The target is a DUF2294 domain-containing protein from the Terrabacteria group.

Target sequence: MSKISIATEQLEKILSPKIKSIYKKQLEHQLSNISYRLFERTLVVILEGTVTPPEQLLKQSNCQQLAEQVRRAIDRIIQPQIKTTIEEAMNVKVIDFLSDTTIDTNRTAAIAIFEFHPKTDSDEK

Starting nanobody binder, numbered sequentially along the chain: QVQLVESGGGLVQAGGSLRLSCAASGRTSGLITMGWFRQAPGKERDIVAAIILDDDSTYYADSVKGRFTISRDNAKNTVYLQMNSLKPEDTAVYYCNAMSVRARDGPGGISWGQGTQVTVSS

Predicted complex (target, then binder):
């Protein structure tokens, strides 16, 4: 019986439409790309194009502290929904969810740590 | 769309106080900040103060810290700017500003009021 082994293409198919939908519904915001790396019990998600126009304005106006305050407020809305989407679509429990955004490069990195890695493997039988 | 209406501007002597208010109406459910910018003649519009609506944390430009206080009425989508110890260099048009999580609530998710004049005489 094989371990849980999900190819990058499968992750894109099951996760990207749902994650893009979160940004569209909550922020009316369009991401430019989403990339995935799964290893052991860890999923890394790289989201490109996550910085919003208000944040861009504040950065351009040299209001970095306020841009960061706005980002934290956005993340309180968005990050729990990304976590739940991962849990439901992959049928896993996420025990740690960590994320941060680099406004200068318009990129968010998220890391999901799963409680379990390959319970389905134990099992041939 | 979000509409913003400012009030409370006027003429005051240096050392005096004014209180600005700004009421937001329309599609306010997506607002993430409200605040104030100001523009003196021949200058760019600069941030004055802002409040983050989900946790009431605040931001102040260095030039106004300790003199200005931003606050809000939780029930009414209204923010206030209490301006104390006013100086002639505070003379400007003060614009209410709101920023939305939804990018379509104005150009780039950003809304502006029409402005209220504050004039501080010596």
């Amino acid at each position: 019986m094989s371990k849980i082994s999900i190819a990058t293409e499968q992750l894109e198919k099951i996760l990207s439409p749902k994650i893009k939908s979160i940004y569209k519904k909550q922020l009316e915001h369009q991401l430019s790309n989403i990339s995935y790396r799964l290893f052991e019990r860890t999923l890394v998600v790289i989201l490109e194009g996550t910085v919003t126009p208000p944040e861009q304005l504040l950065k351009q106006s040299n209001c970095q502290q306020l841009a960061e305050q706005v980002r934290r407020a956005i993340d309180r809305i968005i990050q729990p929904q990304i976590k739940t989407t991962i849990e439901e679509a992959m049928n896993v429990k996420v025990i740690d969810f960590l994320s941060d955004t680099t406004i200068d490069t318009n990129r968010t990195a998220a890391i999901a740590i799963f409680e379990f890695h390959p319970k389905t493997d134990s099992d041939e039988k | 769309q979000v509409q913003l209406v400012e009030s409370g501007g006027g003429l005051v002597q240096a050392g005096g106080s004014l209180r600005l208010s700004c009421a937001a109406s329309g599609r306010t459910s997506g607002l993430i900040t409200m605040g104030w910018f100001r523009q003196a003649p021949g200058k760019e519009r600069d941030i004055v103060a802002a409040i983050i609506l989900d946790d009431d944390s605040t931001y102040y430009a260095d030039s106004v810290k300790g003199r200005f206080t931003i606050s809000r009425d939780n029930a009414k989508n209204t923010v206030y700017l209490q301006m104390n110890s006013l100086k002639p260099e505070d003379t400007a048009v003060y614009y209410c500003n709101a920023m939305s999580v939804r990018a379509r609530d104005g150009p780039g998710g950003i809304s502006w009021g029409q402005g209220t004049q504050v004039t501080v005489s010596s």

All structures and binding outcomes here are computed, not measured in a laboratory.

Would p.Thr58Leu/p.Arg102Lys make the starting binder better?

Result: Probably not; predicted binding looks unchanged. In CDR2, Leu58 loses threonine's backbone hydrogen bond to target Gln69. In CDR3, Lys102 lies against target Gln26 and Glu28 without arginine's salt bridge to Glu28. Neither bond seems essential, and the starting design stays.

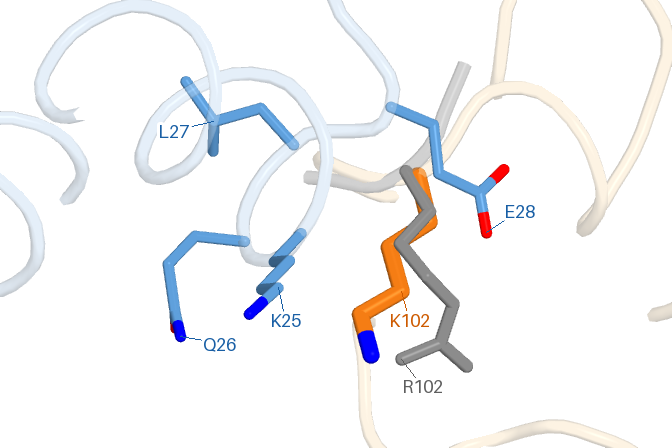
p.Arg102Lys beside target Gln26, Leu27 and Glu28, with the old side chain gray, the new one orange and target residues blue. Only one of the repeated predictions is pictured each time, with dashes for its possible hydrogen bonds; only those that persist from model to model count as bonds in the text.

Is the p.Ile32Leu/p.Gly108Glu variant predicted to enhance binding?

Result: No, it reduces predicted binding. In CDR1, Leu32 keeps isoleucine's contacts with target Val70 and Ile74 but loses Ala73. CDR3's Glu108, like glycine, only grazes target Pro53 and Pro54. Either a poorer fit or a charge near nonpolar residues could be responsible.

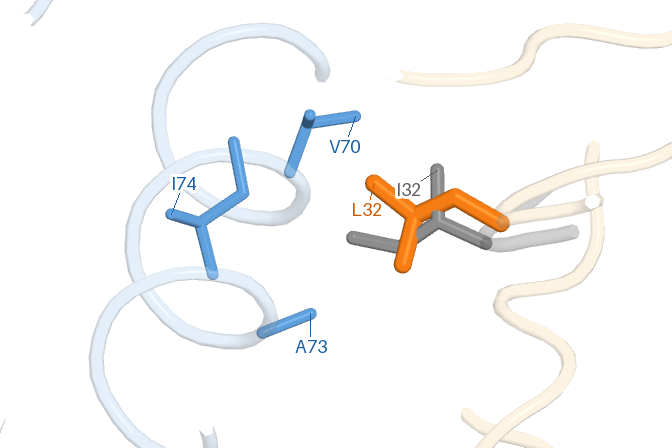
p.Ile32Leu with target Val70, Ala73 and Ile74.

How does p.Ile110Leu alter the modelled interaction?

Result: It leaves it about the same. Ile110 in CDR3 rests on target Pro54 and Leu57, whereas leucine just brushes Leu57. A close fit here appears optional.

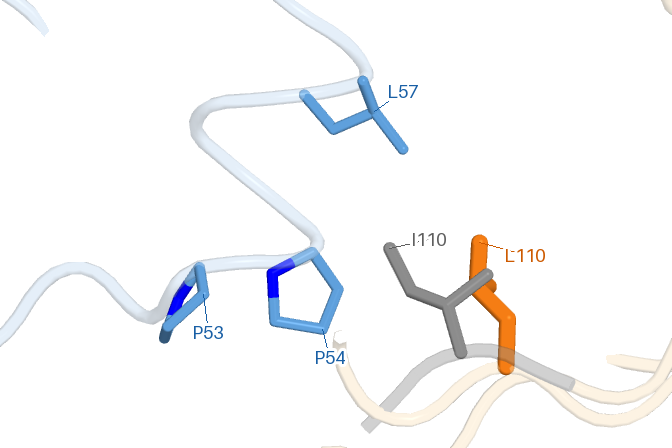
p.Ile110Leu with target Pro53, Pro54 and Leu57.

Is p.Ile110Thr predicted to be affinity-enhancing, affinity-reducing or affinity-neutral?

Result: Affinity-neutral, as modelled. The smaller, more polar threonine holds target Leu57 but gives up Pro54, again suggesting a tolerant position. The starting design remains the best design so far.

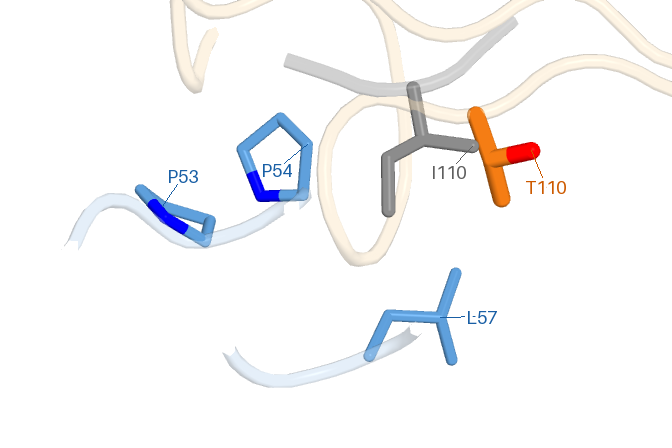
p.Ile110Thr with target Pro53, Pro54 and Leu57.

I'm curious: does p.Val101Pro/p.Arg102Lys leave the target bound more firmly in the prediction?

Result: Yes, predicted binding is firmer. Pro101 in CDR3 keeps valine's contact with target Leu27 and adds Thr52. Lys102 lies against target Leu27 and Glu28, without the salt bridge. Proline may steady the loop, though its effect is not separated from lysine's. Both substitutions carry forward.

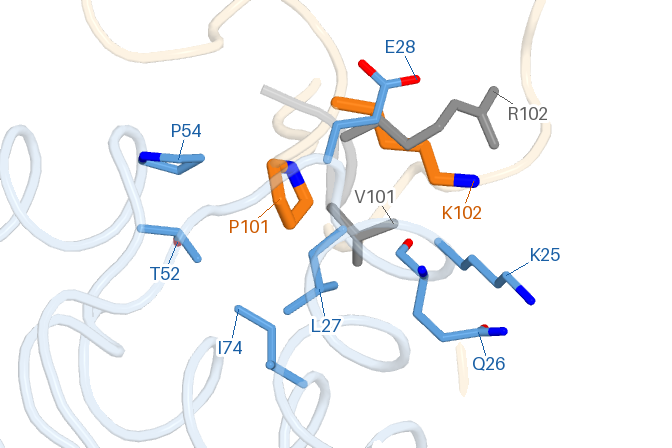
p.Val101Pro/p.Arg102Lys with target Leu27, Glu28 and Thr52.

Is predicted binding better or worse with p.Asp55Trp than with the best design so far?

Result: Far worse, as computed. Asp55 in CDR2 forms a salt bridge with target Arg76; tryptophan leans on that arginine but cannot balance its charge. Binder Thr58 also loses its backbone hydrogen bond to target Gln69. Charge pairing seems to suit this spot better than bulk.

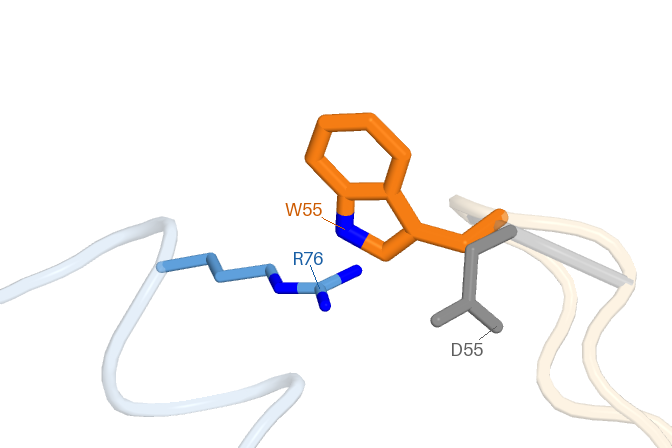
p.Asp55Trp with target Arg76.

Would p.Thr33Ala make the binder better?

Result: Probably, yes; predicted binding improves. Both side chains at this CDR1 position only skim target Val70, but binder Ile52 now settles against that valine. The smaller alanine may make room for closer nonpolar packing, and it is kept.

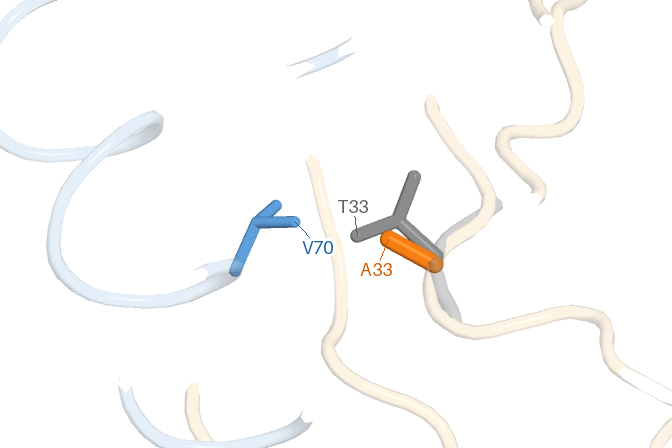
p.Thr33Ala with target Val70.

Is the p.Asp105Ala variant predicted to enhance binding?

Result: No, predicted binding is essentially unaltered. Neither residue at this CDR3 position makes lasting contact with the target, so the charge appears dispensable. The substitution is not kept.

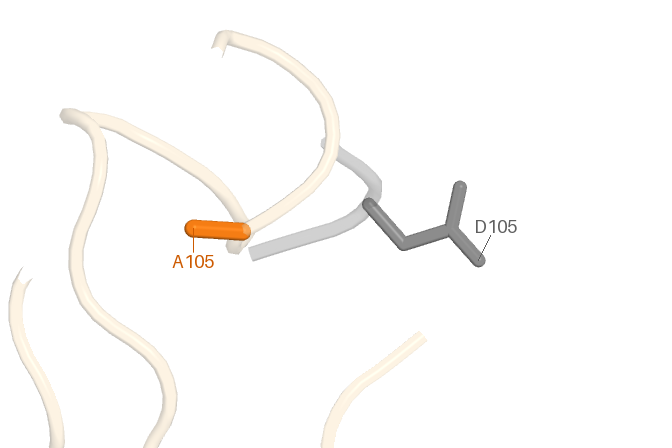
p.Asp105Ala, with the old binder laid onto the new pose and no target residue close enough to draw.

How does p.Asp54Glu/p.Met99Leu alter the modelled interaction?

Result: The predicted interaction is greatly diminished. Glu54 in CDR2 preserves the salt bridge to target Arg76, while Leu99 in CDR3 keeps methionine's contact with target Leu58 and adds Pro54. These contacts do not explain the decline, and neither substitution can be singled out.

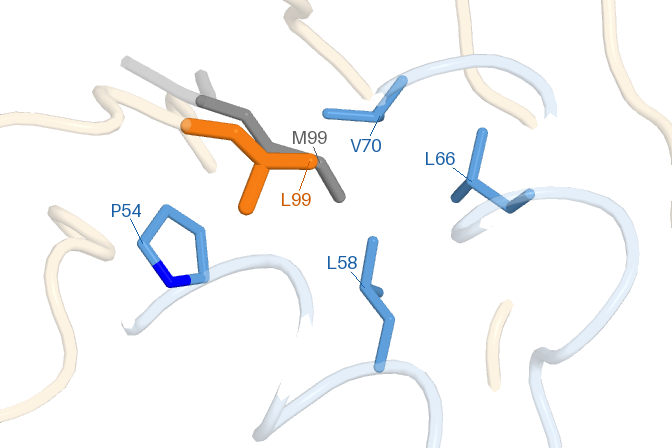
p.Met99Leu with target Pro54, Leu58, Leu66 and Val70.

Is p.Lys102Leu/p.Ile110Glu predicted to be affinity-enhancing, affinity-reducing or affinity-neutral?

Result: Strongly affinity-reducing, as modelled. Leu102 loses target Leu27 and offers no positive charge to Glu28. Glu110 abandons the nonpolar patch of target Pro54 and Leu57. Both changes look chemically unsuitable, but their shares are unknown.

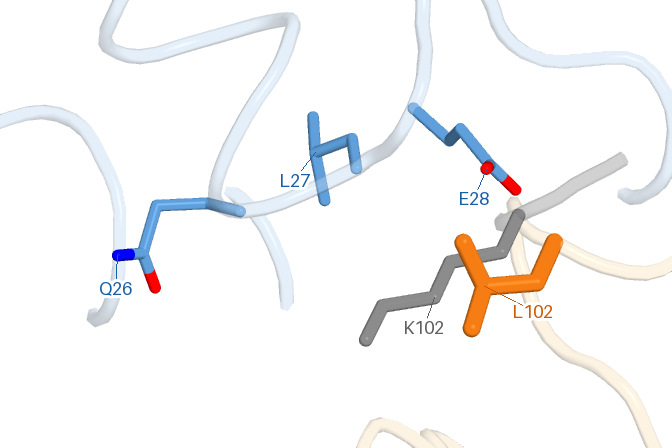
p.Lys102Leu with target Gln26, Leu27 and Glu28.

I'm curious: does p.Ile32Leu/p.Lys102Asp leave the target bound more firmly in the prediction?

Result: No, predicted binding is less firm. Leu32 retains target Ile74 but loses Val70. Asp102 replaces lysine's packing on target Leu27 and Glu28 with a negative charge near that glutamate. Repulsion and looser packing may both contribute.

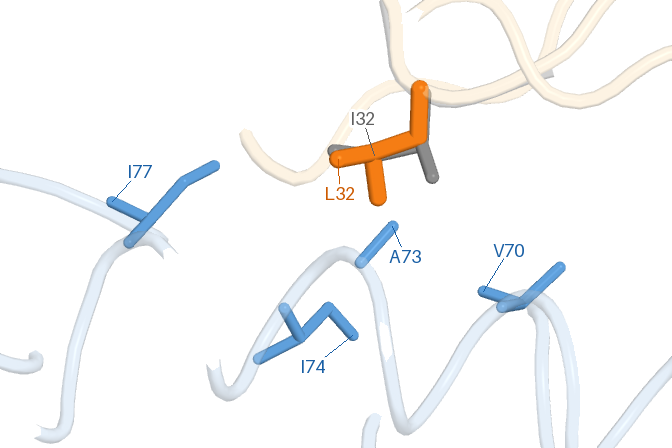
p.Ile32Leu with target Val70, Ala73, Ile74 and Ile77.

Is predicted binding better or worse with p.Asp56Gly/p.Gly106Ser than with the best design so far?

Result: Better, as computed. Neither position 56 in CDR2 nor 106 in CDR3 touches the target consistently, before or after. Elsewhere, binder Asp55 gains packing against target Arg76, and target Glu28 gains a salt bridge from binder Arg27 and a backbone hydrogen bond from binder Arg104. The benefit may come indirectly through loop shape. Both substitutions carry forward.

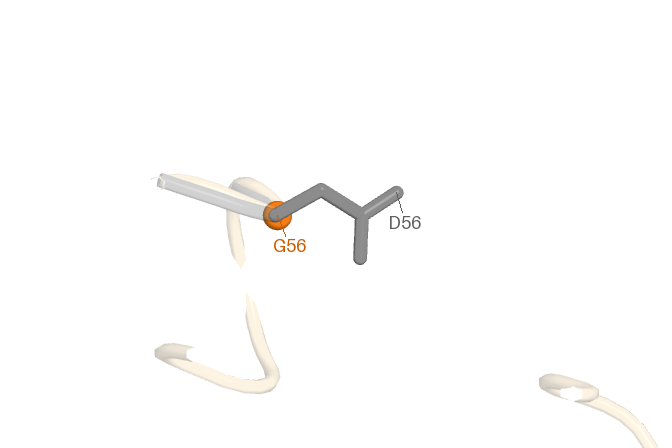
p.Asp56Gly, with no target residue close enough to draw.

Would p.Pro101Ala/p.Lys102Arg make the binder better?

Result: Probably not; predicted binding looks worse. Ala101 keeps target Leu27 but trades Thr52 for Ile74. Arg102 adds a salt bridge to target Glu28 and a hydrogen bond to the Gln26 backbone. The extra bonds bring no net benefit, perhaps because the loop loses proline's rigidity.

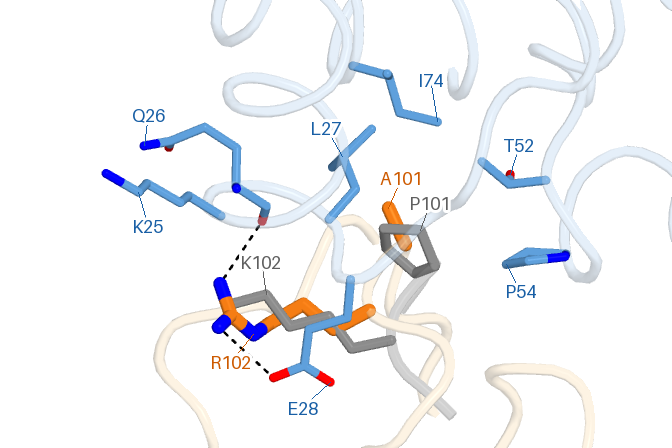
p.Pro101Ala/p.Lys102Arg with target Gln26, Leu27, Glu28, Thr52 and Ile74.

Is the p.Ala103Pro/p.Gly108Asn variant predicted to enhance binding?

Result: No, predicted binding is about the same. In CDR3, Pro103 exchanges alanine's backbone hydrogen bond to target Glu28 for packing on it. Asn108, like glycine, only grazes target Pro53 and Leu57. The pair seems tolerated but is not kept.

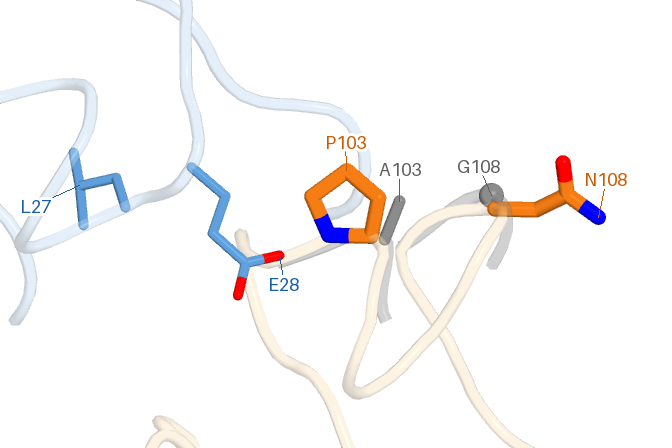
p.Ala103Pro/p.Gly108Asn with target Leu27 and Glu28.

How does p.Pro101Ser/p.Lys102Arg alter the modelled interaction?

Result: The predicted interaction is greatly diminished. Ser101 loses target Thr52 and scarcely reaches Leu27, although Arg102 hydrogen-bonds to the target Gln26 backbone. The alanine design also has Arg102 and declines less, suggesting that polar serine suits this spot poorly.

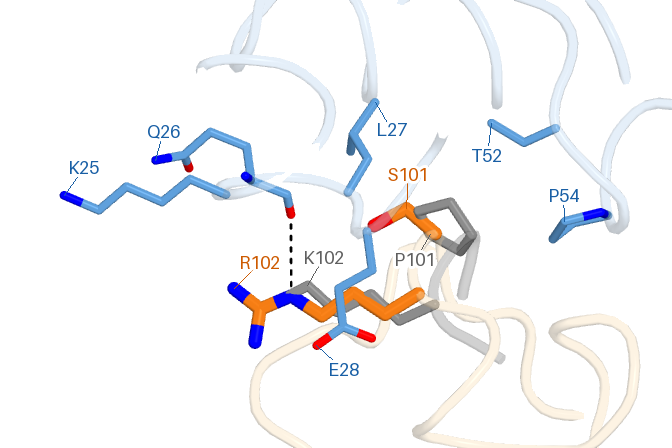
p.Pro101Ser/p.Lys102Arg with target Gln26, Leu27, Glu28 and Thr52.

Is p.Pro101Val/p.Lys102Arg predicted to be affinity-enhancing, affinity-reducing or affinity-neutral?

Result: Strongly affinity-reducing, as modelled. With the starting residues restored, Val101 touches target Leu27 and Ile74 but not Thr52, and Arg102 packs only against target Glu28. Valine is nonpolar too, so shape or backbone restraint probably matters beyond hydrophobicity.

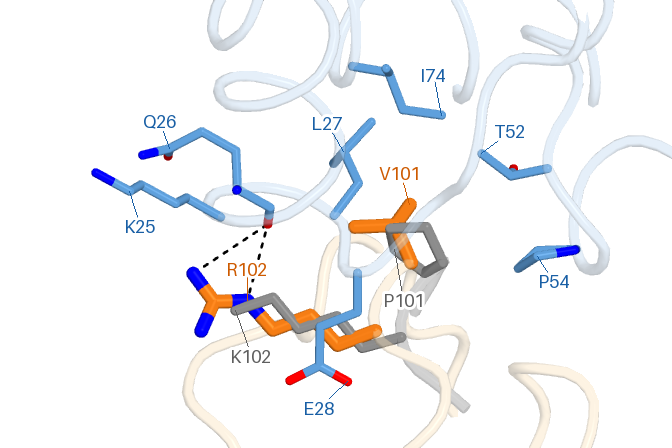
p.Pro101Val/p.Lys102Arg with target Leu27, Glu28, Thr52 and Ile74.

I'm curious: does p.Asp54Pro leave the target bound more firmly in the prediction?

Result: No, predicted binding is far less firm. Proline meets target Ala73 and Ile77 but forfeits aspartate's salt bridge to Arg76. Binder Ile32 also loses target Ile74, and binder Pro101 loses target Leu27. Lost charge and an altered CDR2 shape may both unsettle the fit.

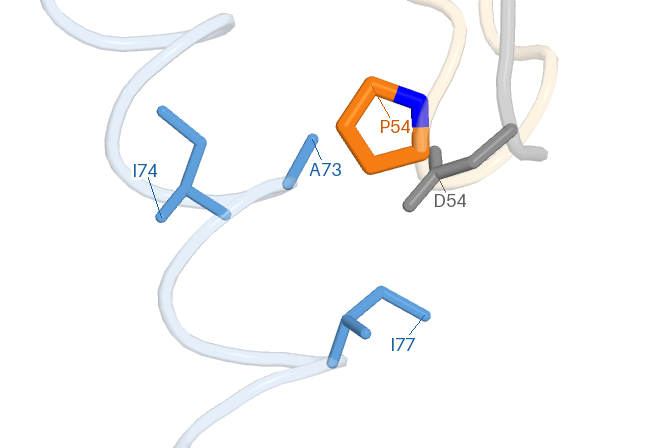
p.Asp54Pro with target Ala73, Ile74 and Ile77, the old binder laid onto the new pose.

The best design overall carries p.Thr33Ala/p.Asp56Gly/p.Val101Pro/p.Arg102Lys/p.Gly106Ser. It is predicted to bind far better than the starting design, with a confidently modelled interface.

Final sequence: QVQLVESGGGLVQAGGSLRLSCAASGRTSGLIAMGWFRQAPGKERDIVAAIILDDGSTYYADSVKGRFTISRDNAKNTVYLQMNSLKPEDTAVYYCNAMSPKARDSPGGISWGQGTQVTVSS

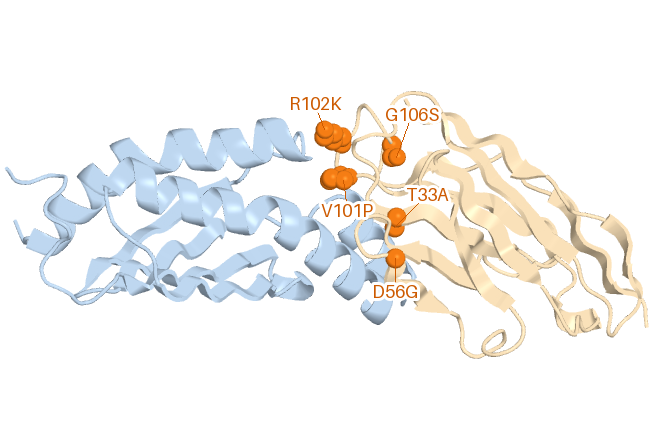
The final complex, with the target pale blue, the binder pale orange and side chains that differ from the start as orange spheres.

What does this target want from a binder?

The predictions favor nonpolar packing on its helices, supported by complementary charges. Binder Ile32, Ala50, Ile52 and Tyr59 cover target Leu66, Val70 and Ile74, helped by a small alanine at binder position 33. Binder Met99 and Ile110 meet target Leu58 and Leu57. Target Arg76 pairs with aspartates at binder positions 54 and 55. Around target Leu27, Glu28 and Thr52, the favored combination is binder Pro101 with Lys102, while binder Arg27 and Arg104 supply salt bridges to Glu28. Binder Gly56 and Ser106 appear to help as a pair without steady contact.

The predictions disfavor proline at binder position 54, tryptophan at 55, and replacing the Pro101 and Lys102 pair. Binder Leu32, Glu54, Leu99, Leu102, Asp102, Glu108 and Glu110 also warrant caution, though each appears only alongside another substitution. Extra contacts alone do not ensure better predicted binding.